The starting design was a 65-residue minibinder of two helices, lying against the helical surface of a 14-3-3 domain-containing protein from Bilateria. Everything said here about structures and binding comes from computational prediction, with nothing measured.

Target sequence: MDKNELVQKAKLAEQAERYDDMAACMKSVTEQGAELSNEERNLLSVAYKNVVGARRSSWRVVSSIEQKTEGAEKKQQMAREYREKIETELRDICNDVLAFKDMLYSAQDQAPSVEAL

Starting design: EEEIDIEEFEMLVDLYELLGDQAKKNSDNEEKKEEITAWMEIFKFLIEFFKEKMEEEKEKKKKKQ

Predicted starting complex, target first:
Amino acid sequence: MDKNELVQKAKLAEQAERYDDMAACMKSVTEQGAELSNEERNLLSVAYKNVVGARRSSWRVVSSIEQKTEGAEKKQQMAREYREKIETELRDICNDVLAFKDMLYSAQDQAPSVEAL
Amino acid sequence: EEEIDIEEFEMLVDLYELLGDQAKKNSDNEEKKEEITAWMEIFKFLIEFFKEKMEEEKEKKKKKQ
């Protein structure tokens, strides 16, 4: 998909509060290998901040339910398994962000100076 | 998936500290400072999350020994 099209979809996803879609679009932009513009870096950071925040919020809710259901073994096990699913999503997000590190550093330090071009 | 890579955790911490230094270097550029701060919030949460999981795994291994 064209980079401009991905960026436009990311903006629509942001306005629709569909941050998983927004993050997927901006991740695809990073995978094209070009340096990110200031706008694209902002969209990427906003997308992943919201994606991480949603998982943190969900993790806290499910963890609270897990703790409060002691004595109801099946219900507690379901909450534990769901918490573990959220944790797997957080590990995947962490891998995404670590893969972005070269793009993030390159956009700030490795690009020619602003004065150069 | 229950295994936590210490090298990846240390990389998260290093990147968080580097981002903090860059935020100070860009204190005059609010747009760039906001971008860096957003990434710092992301890394801070991931560090806290993985730190808690690593400590839980350490405690489980201690009890098995």

The binder's second helix made most of the contacts. Its Trp39 sat among the target's Leu44, Ser45, Tyr48, Val97 and Leu104, and its Ile42, Phe45, Leu46 and Phe49 continued a hydrophobic stripe toward the target's Trp59. The first helix lay along the target's Leu98, Lys101 and Tyr105. In what follows, mutated residues are the binder's, and the residues they touch are the target's.

The first round put threonine in place of Glu1 and Glu8, and leucine in place of Ile36 and Trp39. Trp39 had the broad contacts just described, Glu8 rested on Leu98, and the others only grazed the target. Predicted affinity decreased sharply, and no reliable binding mode emerged. Leucine may be too small to replace the indole ring, though the other mutations could have contributed.

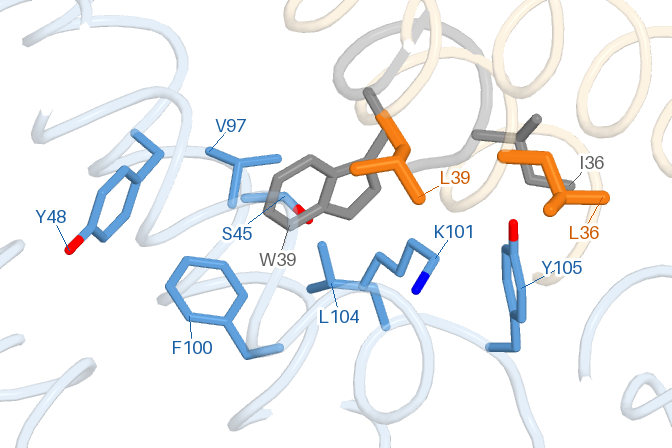
Leucine in place of Trp39 and Ile36 near the target's Tyr48, Val97 and Leu104, with old side chains gray, new ones orange and target residues blue. Each close-up shows one of several predicted models, with close polar atoms joined by dashes; some don't hold up in repeat predictions, and the text doesn't count them.

Round two tried threonine in place of Ile42, glutamate in place of Phe45, arginine in place of Leu46 and leucine in place of Lys53. The first three had lain against Tyr48, Val52 and Cys94, respectively, while Lys53 paired with Glu87. The variant was a far poorer predicted binder and could not be placed with confidence. Putting charges into the hydrophobic stripe was probably costly.

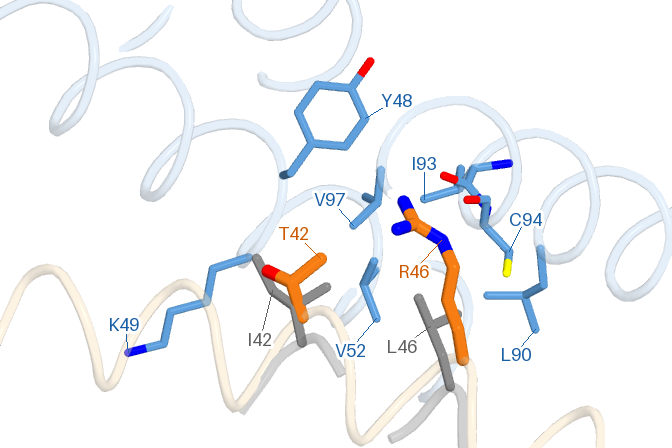
Threonine in place of Ile42 and arginine in place of Leu46, overlaid on the earlier pose near the target's Tyr48, Val52 and Cys94.

Next came serine in place of Asp21, asparagine in place of Ala38 and methionine in place of Phe45. Asp21 had no stable contact, Ala38 brushed Ser45 and Lys49, and Phe45 touched Val52, Arg56 and Leu90. Together these were predicted to boost binding, and all were carried forward. Asn38 hydrogen-bonded to Ser45 and Lys49, and Met45 settled over Val52, Gly53 and Arg56. An amide reaching polar partners and a flexible chain following the helix surface could both have helped.

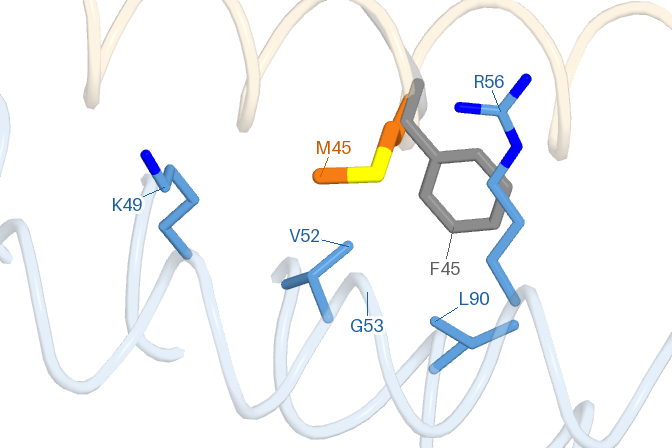
Methionine in place of Phe45, with the target's Val52, Gly53, Arg56 and Leu90.

Round four placed lysine at Glu31, which skimmed Asn38 and Glu39, and asparagine at Phe49, which rested on Glu87 and Leu90. Predicted affinity decreased relative to the best design so far. Lys31 found no regular partner and Asn49 hardly reached Trp59 and Leu90, suggesting that a small polar residue leaves this patch uncovered.

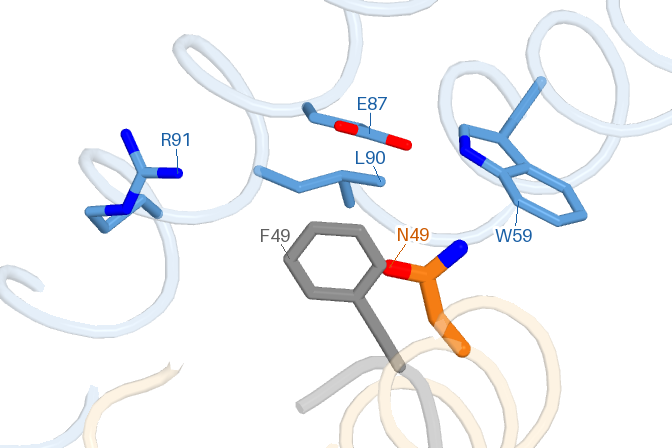
Asparagine in place of Phe49, with the target's Trp59, Glu87 and Leu90.

In round five, leucine went in place of Ile4, asparagine in place of Gln22, tyrosine in place of Trp39 and tryptophan in place of Ile42. The first two had little or no contact; Trp39 reached from Leu44 to Leu104, and Ile42 touched Tyr48, Lys49 and Val97. The set was predicted to impair binding severely, leaving no dependable pose. Reshaping two neighboring interface residues may have spoiled the fit.

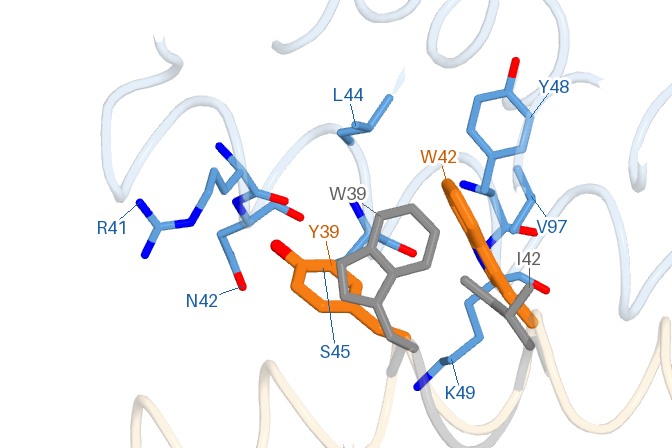
Tryptophan in place of Ile42 and tyrosine in place of Trp39, overlaid on the earlier pose near the target's Ser45, Tyr48 and Val97.

Round six combined serine in place of Leu12, threonine in place of Asn38, leucine in place of Trp39 and tyrosine in place of Lys53. Leu12 had covered Cys94 and Leu98, Asn38 bonded to Ser45 and Lys49, Trp39 lay among Leu44, Val97 and Leu104, and Lys53 paired with Glu87. Predicted affinity fell steeply, and the placement was uncertain. Every variant lacking Trp39 had fared badly, which points to the indole without isolating it.

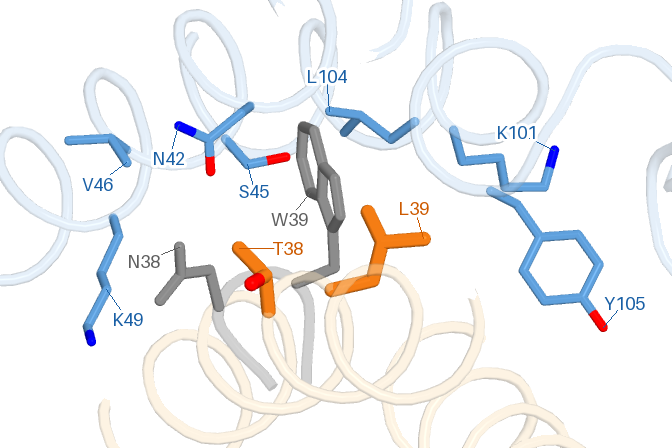
Leucine in place of Trp39 and threonine in place of Asn38, with the target's Ser45, Lys49 and Leu104.

Round seven introduced phenylalanine in place of Leu18, tyrosine in place of Ile42 and Phe49, and aspartate in place of Phe50. Leu18 had leaned on Tyr105, Ile42 on Tyr48 and Lys49, Phe49 on Glu87 and Leu90, and Phe50 on Cys94. This was a much poorer predicted binder, with no trustworthy complex. Crowding at position 42 and a carboxylate beside Cys94 are both plausible causes.

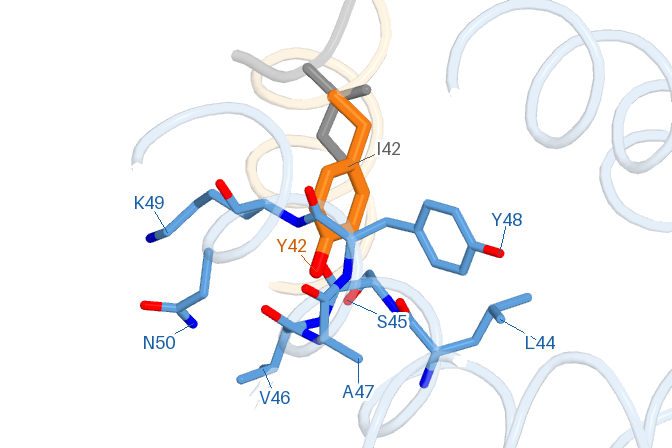
Tyrosine in place of Ile42, overlaid on the earlier pose near the target's Ser45, Tyr48 and Lys49.

The eighth round tried leucine in place of Glu34, which grazed Asn42, and tyrosine in place of Leu46, which touched Val52 and Cys94. Predicted affinity was essentially unchanged, and neither was kept. Tyr46 retained those contacts and hydrogen-bonded to the backbone of Leu90 and Cys94, so the site apparently has room for a ring.

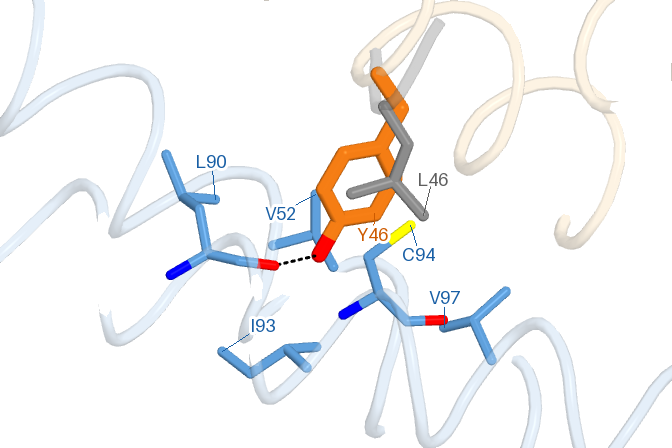
Tyrosine in place of Leu46, with the target's Val52, Leu90 and Cys94.

Glutamine in place of Ile42 and glutamate in place of Leu46 followed, replacing the side chains against Tyr48 and Lys49 and against Val52 and Cys94. The pair was predicted to diminish binding greatly, and no convincing pose was found. Burying two polar groups likely cost more in lost hydration than this surface could repay.

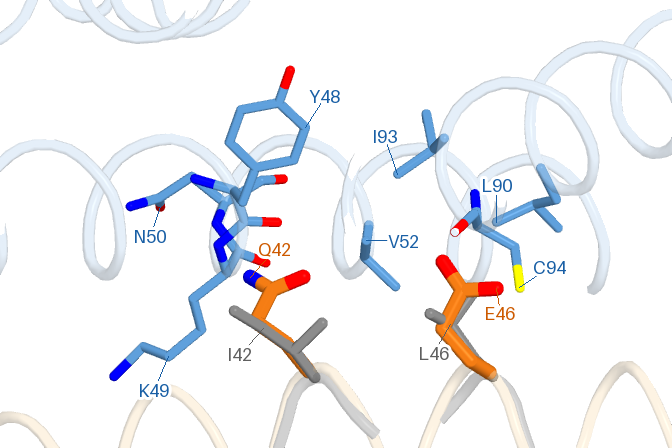
Glutamine in place of Ile42 and glutamate in place of Leu46, overlaid on the earlier pose near the target's Tyr48, Val52 and Cys94.

Round ten put tryptophan in place of Glu2, then salt-bridged to Arg91, and asparagine in place of the peripheral Glu31. The variant was about as good a predicted binder and was not adopted. Trp2 lay against Arg91 while the binder's Glu8 took over the salt bridge, perhaps compensating.

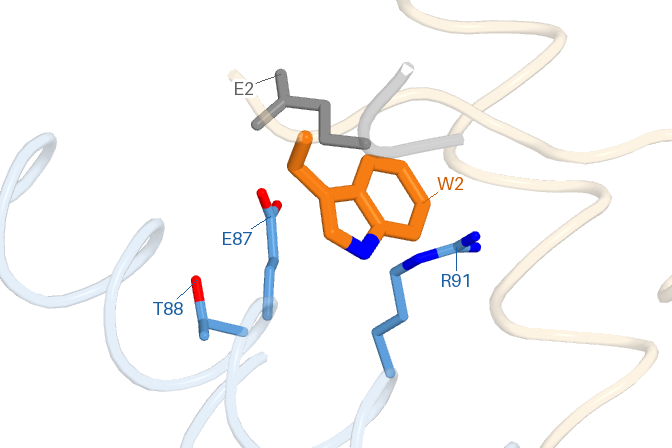
Tryptophan in place of Glu2, with the target's Glu87, Thr88 and Arg91.

Round eleven brought valine in place of Ile4, tryptophan in place of Ile42 and methionine in place of Phe43. Ile4 had no lasting contact, Ile42 met Tyr48, Lys49 and Val97, and Phe43 also met Val97. Predicted affinity decreased markedly. Yet Trp42 added a hydrogen bond to Ser45 and contact with Val52, and Met43 still reached Val97. These contacts do not explain the drop, although strain from the larger ring is conceivable.

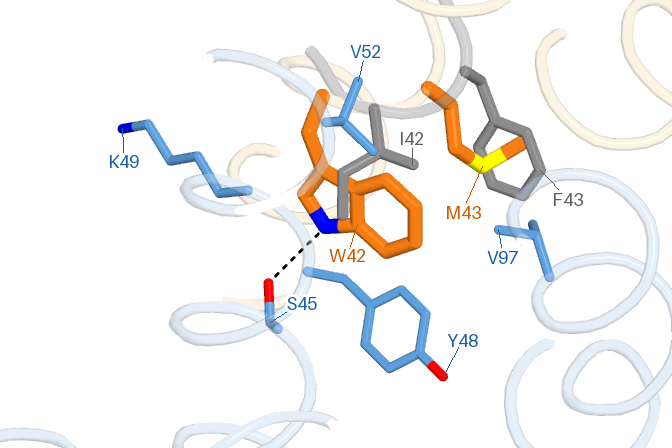
Tryptophan in place of Ile42 and methionine in place of Phe43, with the target's Ser45, Tyr48 and Val97.

The twelfth round used leucine in place of Phe43, against Val97, and tryptophan in place of Phe49, against Glu87 and Leu90. These were predicted to improve binding, and the variant became the best design so far. Leu43 held on to Val97, while Trp49 extended its reach to Arg56 and Trp59. The broader ring may cover this patch better, but the two mutations share the credit.

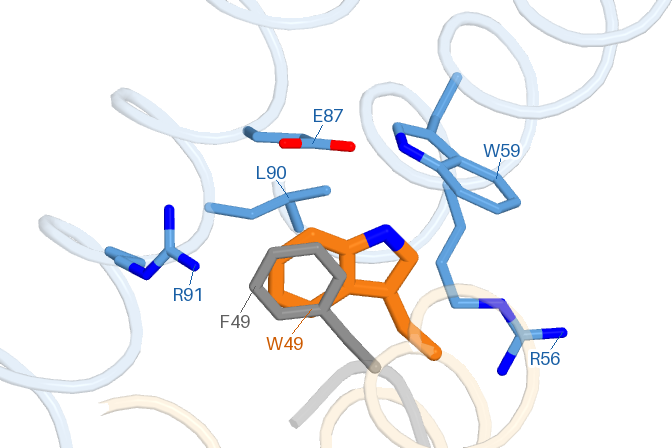
Tryptophan in place of Phe49, with the target's Arg56, Trp59, Glu87 and Leu90.

Round thirteen set tryptophan in place of Leu18 and glutamate in place of Leu46 and Lys64. Leu18 had touched Tyr105, Leu46 lay among Val52, Cys94 and Val97, and Lys64 had no steady partner. The result was a poorer predicted binder. Trp18 gained Leu104 and Asp109, but Glu46 lost Val97 and brought a charge into nonpolar surroundings, the likelier liability.

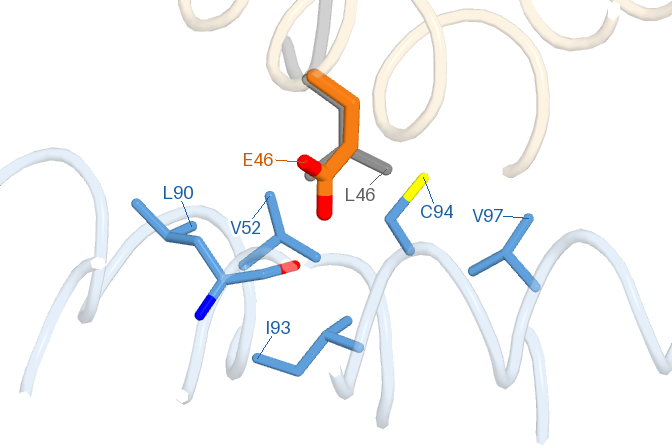
Glutamate in place of Leu46, with the target's Val52, Cys94 and Val97.

Then came arginine in place of Lys25, which paired with Asp109, and valine in place of Leu46, again the residue against Val52, Cys94 and Val97. Predicted affinity dropped a long way. Arg25 did not keep the salt bridge, and both Val46 and the binder's Leu43 lost Val97. Valine is shorter and less favorable in a helix, though the missing ion pair may also have mattered.

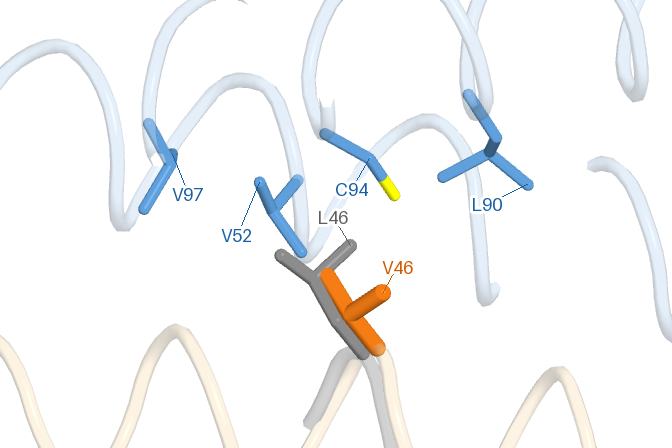
Valine in place of Leu46, with the target's Val52, Cys94 and Val97.

Round fifteen tested glutamine in place of Leu19, glycine in place of Ile42 and methionine in place of Glu52. Leu19 had brushed Leu104, Ile42 contacted Ser45, Tyr48 and Lys49, and Glu52 lay on Trp59 and paired with Arg60. The combination was predicted to impair binding heavily, with no well-defined pose. Glycine may have weakened the helix in the middle of the interface, and methionine cannot form the salt bridge.

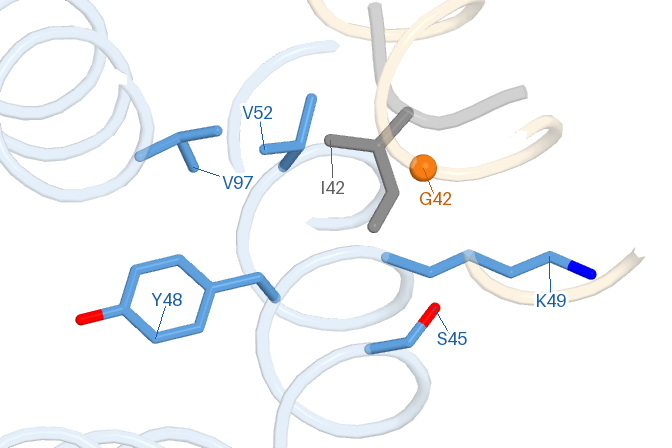
Glycine in place of Ile42, with the target's Ser45, Tyr48 and Lys49.

In round sixteen, phenylalanine went in place of Leu15, which rested on Lys101, and proline in place of Lys32, which sat near the like-charged Arg41. A far poorer predicted binder resulted. Phe15 actually spread onto Leu104 and Tyr105, while Pro32 made no stable contact. Proline lacks a backbone amide hydrogen and may have distorted the second helix.

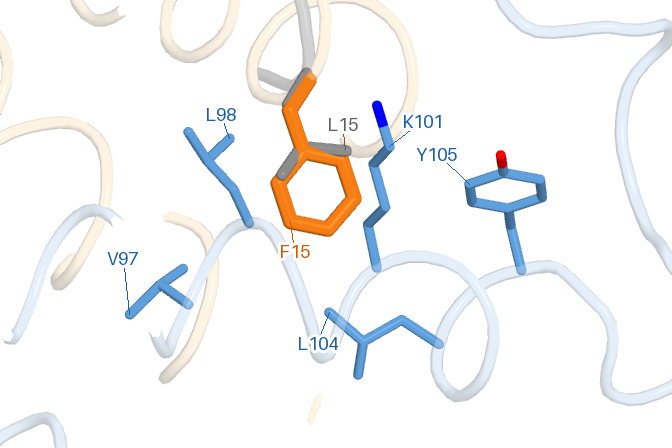
Phenylalanine in place of Leu15, with the target's Lys101, Leu104 and Tyr105.

Round seventeen put glutamate in place of Asp5, isoleucine in place of Glu35, alanine in place of Ile42 and leucine in place of Glu56. Asp5 and Glu35 had paired with Arg91 and Arg41, respectively, Ile42 touched Ser45, Tyr48 and Lys49, and Glu56 lay on Trp59. Predicted affinity increased, and all four were kept. Glu5 let go of Arg91, Ile35 rested on Arg41 and Asn42, Ala42 touched only Lys49, and Leu56 offered Trp59 a nonpolar partner. The binder's Asn38 also regained a hydrogen bond to Ser45. Alanine, compact and helix-favoring unlike glycine, may have let the helix seat well, but its contribution was not isolated.

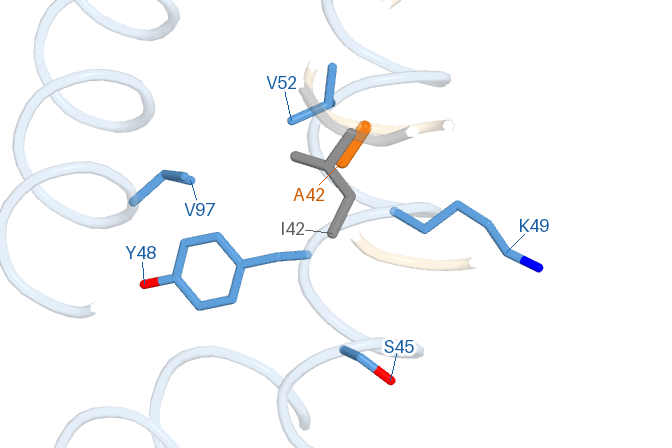
Alanine in place of Ile42, with the target's Ser45, Tyr48 and Lys49.

Arginine in place of Glu31 and glutamate in place of Lys53 came next; the former had touched Asn38, the latter Trp59 and Glu87. These charge reversals were predicted to diminish binding. Arg31 shifted to Asn42, and Glu53 paired with Arg91 but sat close to Glu87, where repulsion may have outweighed the gain.

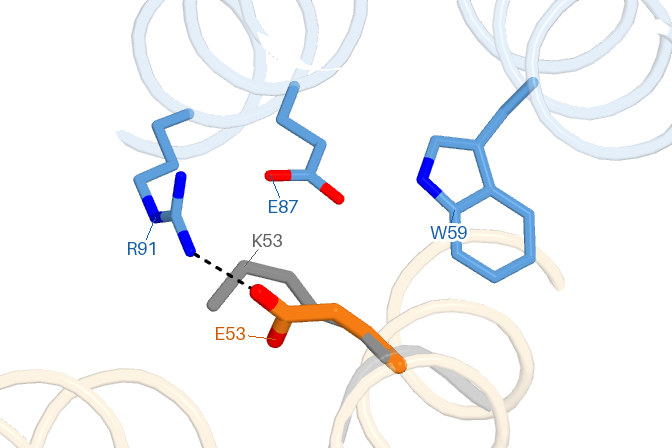
Glutamate in place of Lys53, with the target's Trp59, Glu87 and Arg91.

Round nineteen tried asparagine in place of Glu8, tyrosine in place of Glu31 and phenylalanine in place of Trp49. Glu8 had paired with Arg91, Glu31 touched Asn38, and Trp49 spanned Trp59, Glu87, Leu90 and Arg91. Predicted affinity hardly moved, and the mutations were not retained. Asn8 lay on Leu98, Tyr31 stayed on Asn38, and Phe49 kept every partner but Arg91, suggesting that either ring can serve here.

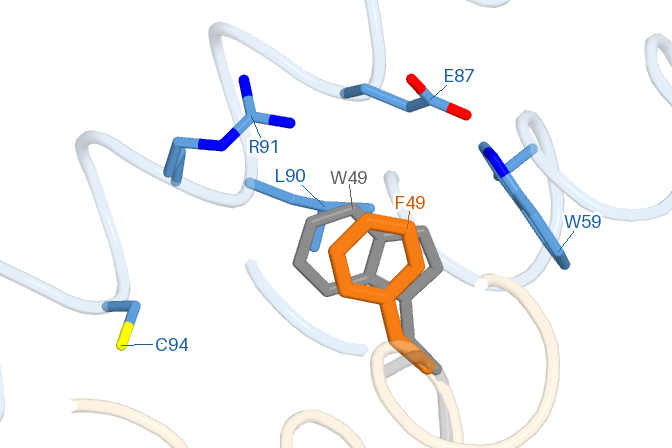
Phenylalanine in place of Trp49, with the target's Trp59, Glu87 and Leu90.

The best design overall was that of round seventeen, which also carried the mutations of rounds three and twelve. It was a far better predicted binder than the start, with a confidently modelled interface.

Final design: EEEIEIEEFEMLVDLYELLGSQAKKNSDNEEKKEIITNWMEALKMLIEWFKEKMELEKEKKKKKQ

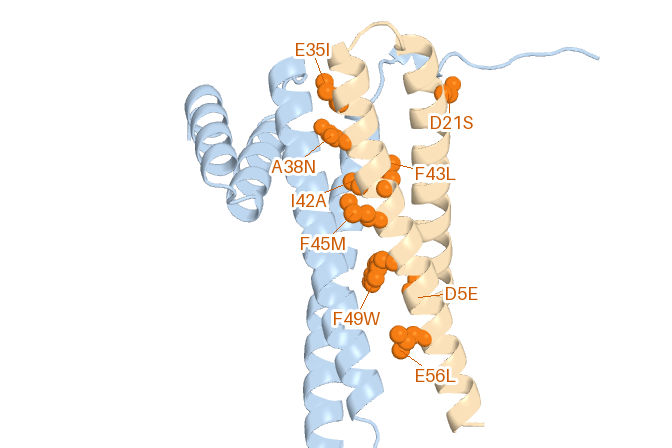
The final complex, with the target pale blue, the binder pale orange and side chains that differ from the start as orange spheres.

For this target, the predictions favored an intact helix with a largely hydrophobic face, though grouped mutations leave individual preferences tentative. On the binder, they favored tryptophan at 39 against the target's Leu44, Tyr48, Val97 and Leu104, alanine or isoleucine at 42, methionine at 45 over Val52 and Gly53, leucine or tyrosine at 46 beside Cys94, and tryptophan or phenylalanine at 49 near Trp59 and Leu90. The first helix added leucines along the target's Leu98 to Tyr105. At the margins, the favored design offered asparagine at 38 to Ser45 and Lys49, lysine at 53 beside Glu87, and glutamates to Lys49, Arg56, Arg60 and Arg91. The predictions disfavored variants that replaced Trp39, put aromatic, polar or glycine residues at 42, placed charges or valine at 46, or brought proline into the second helix.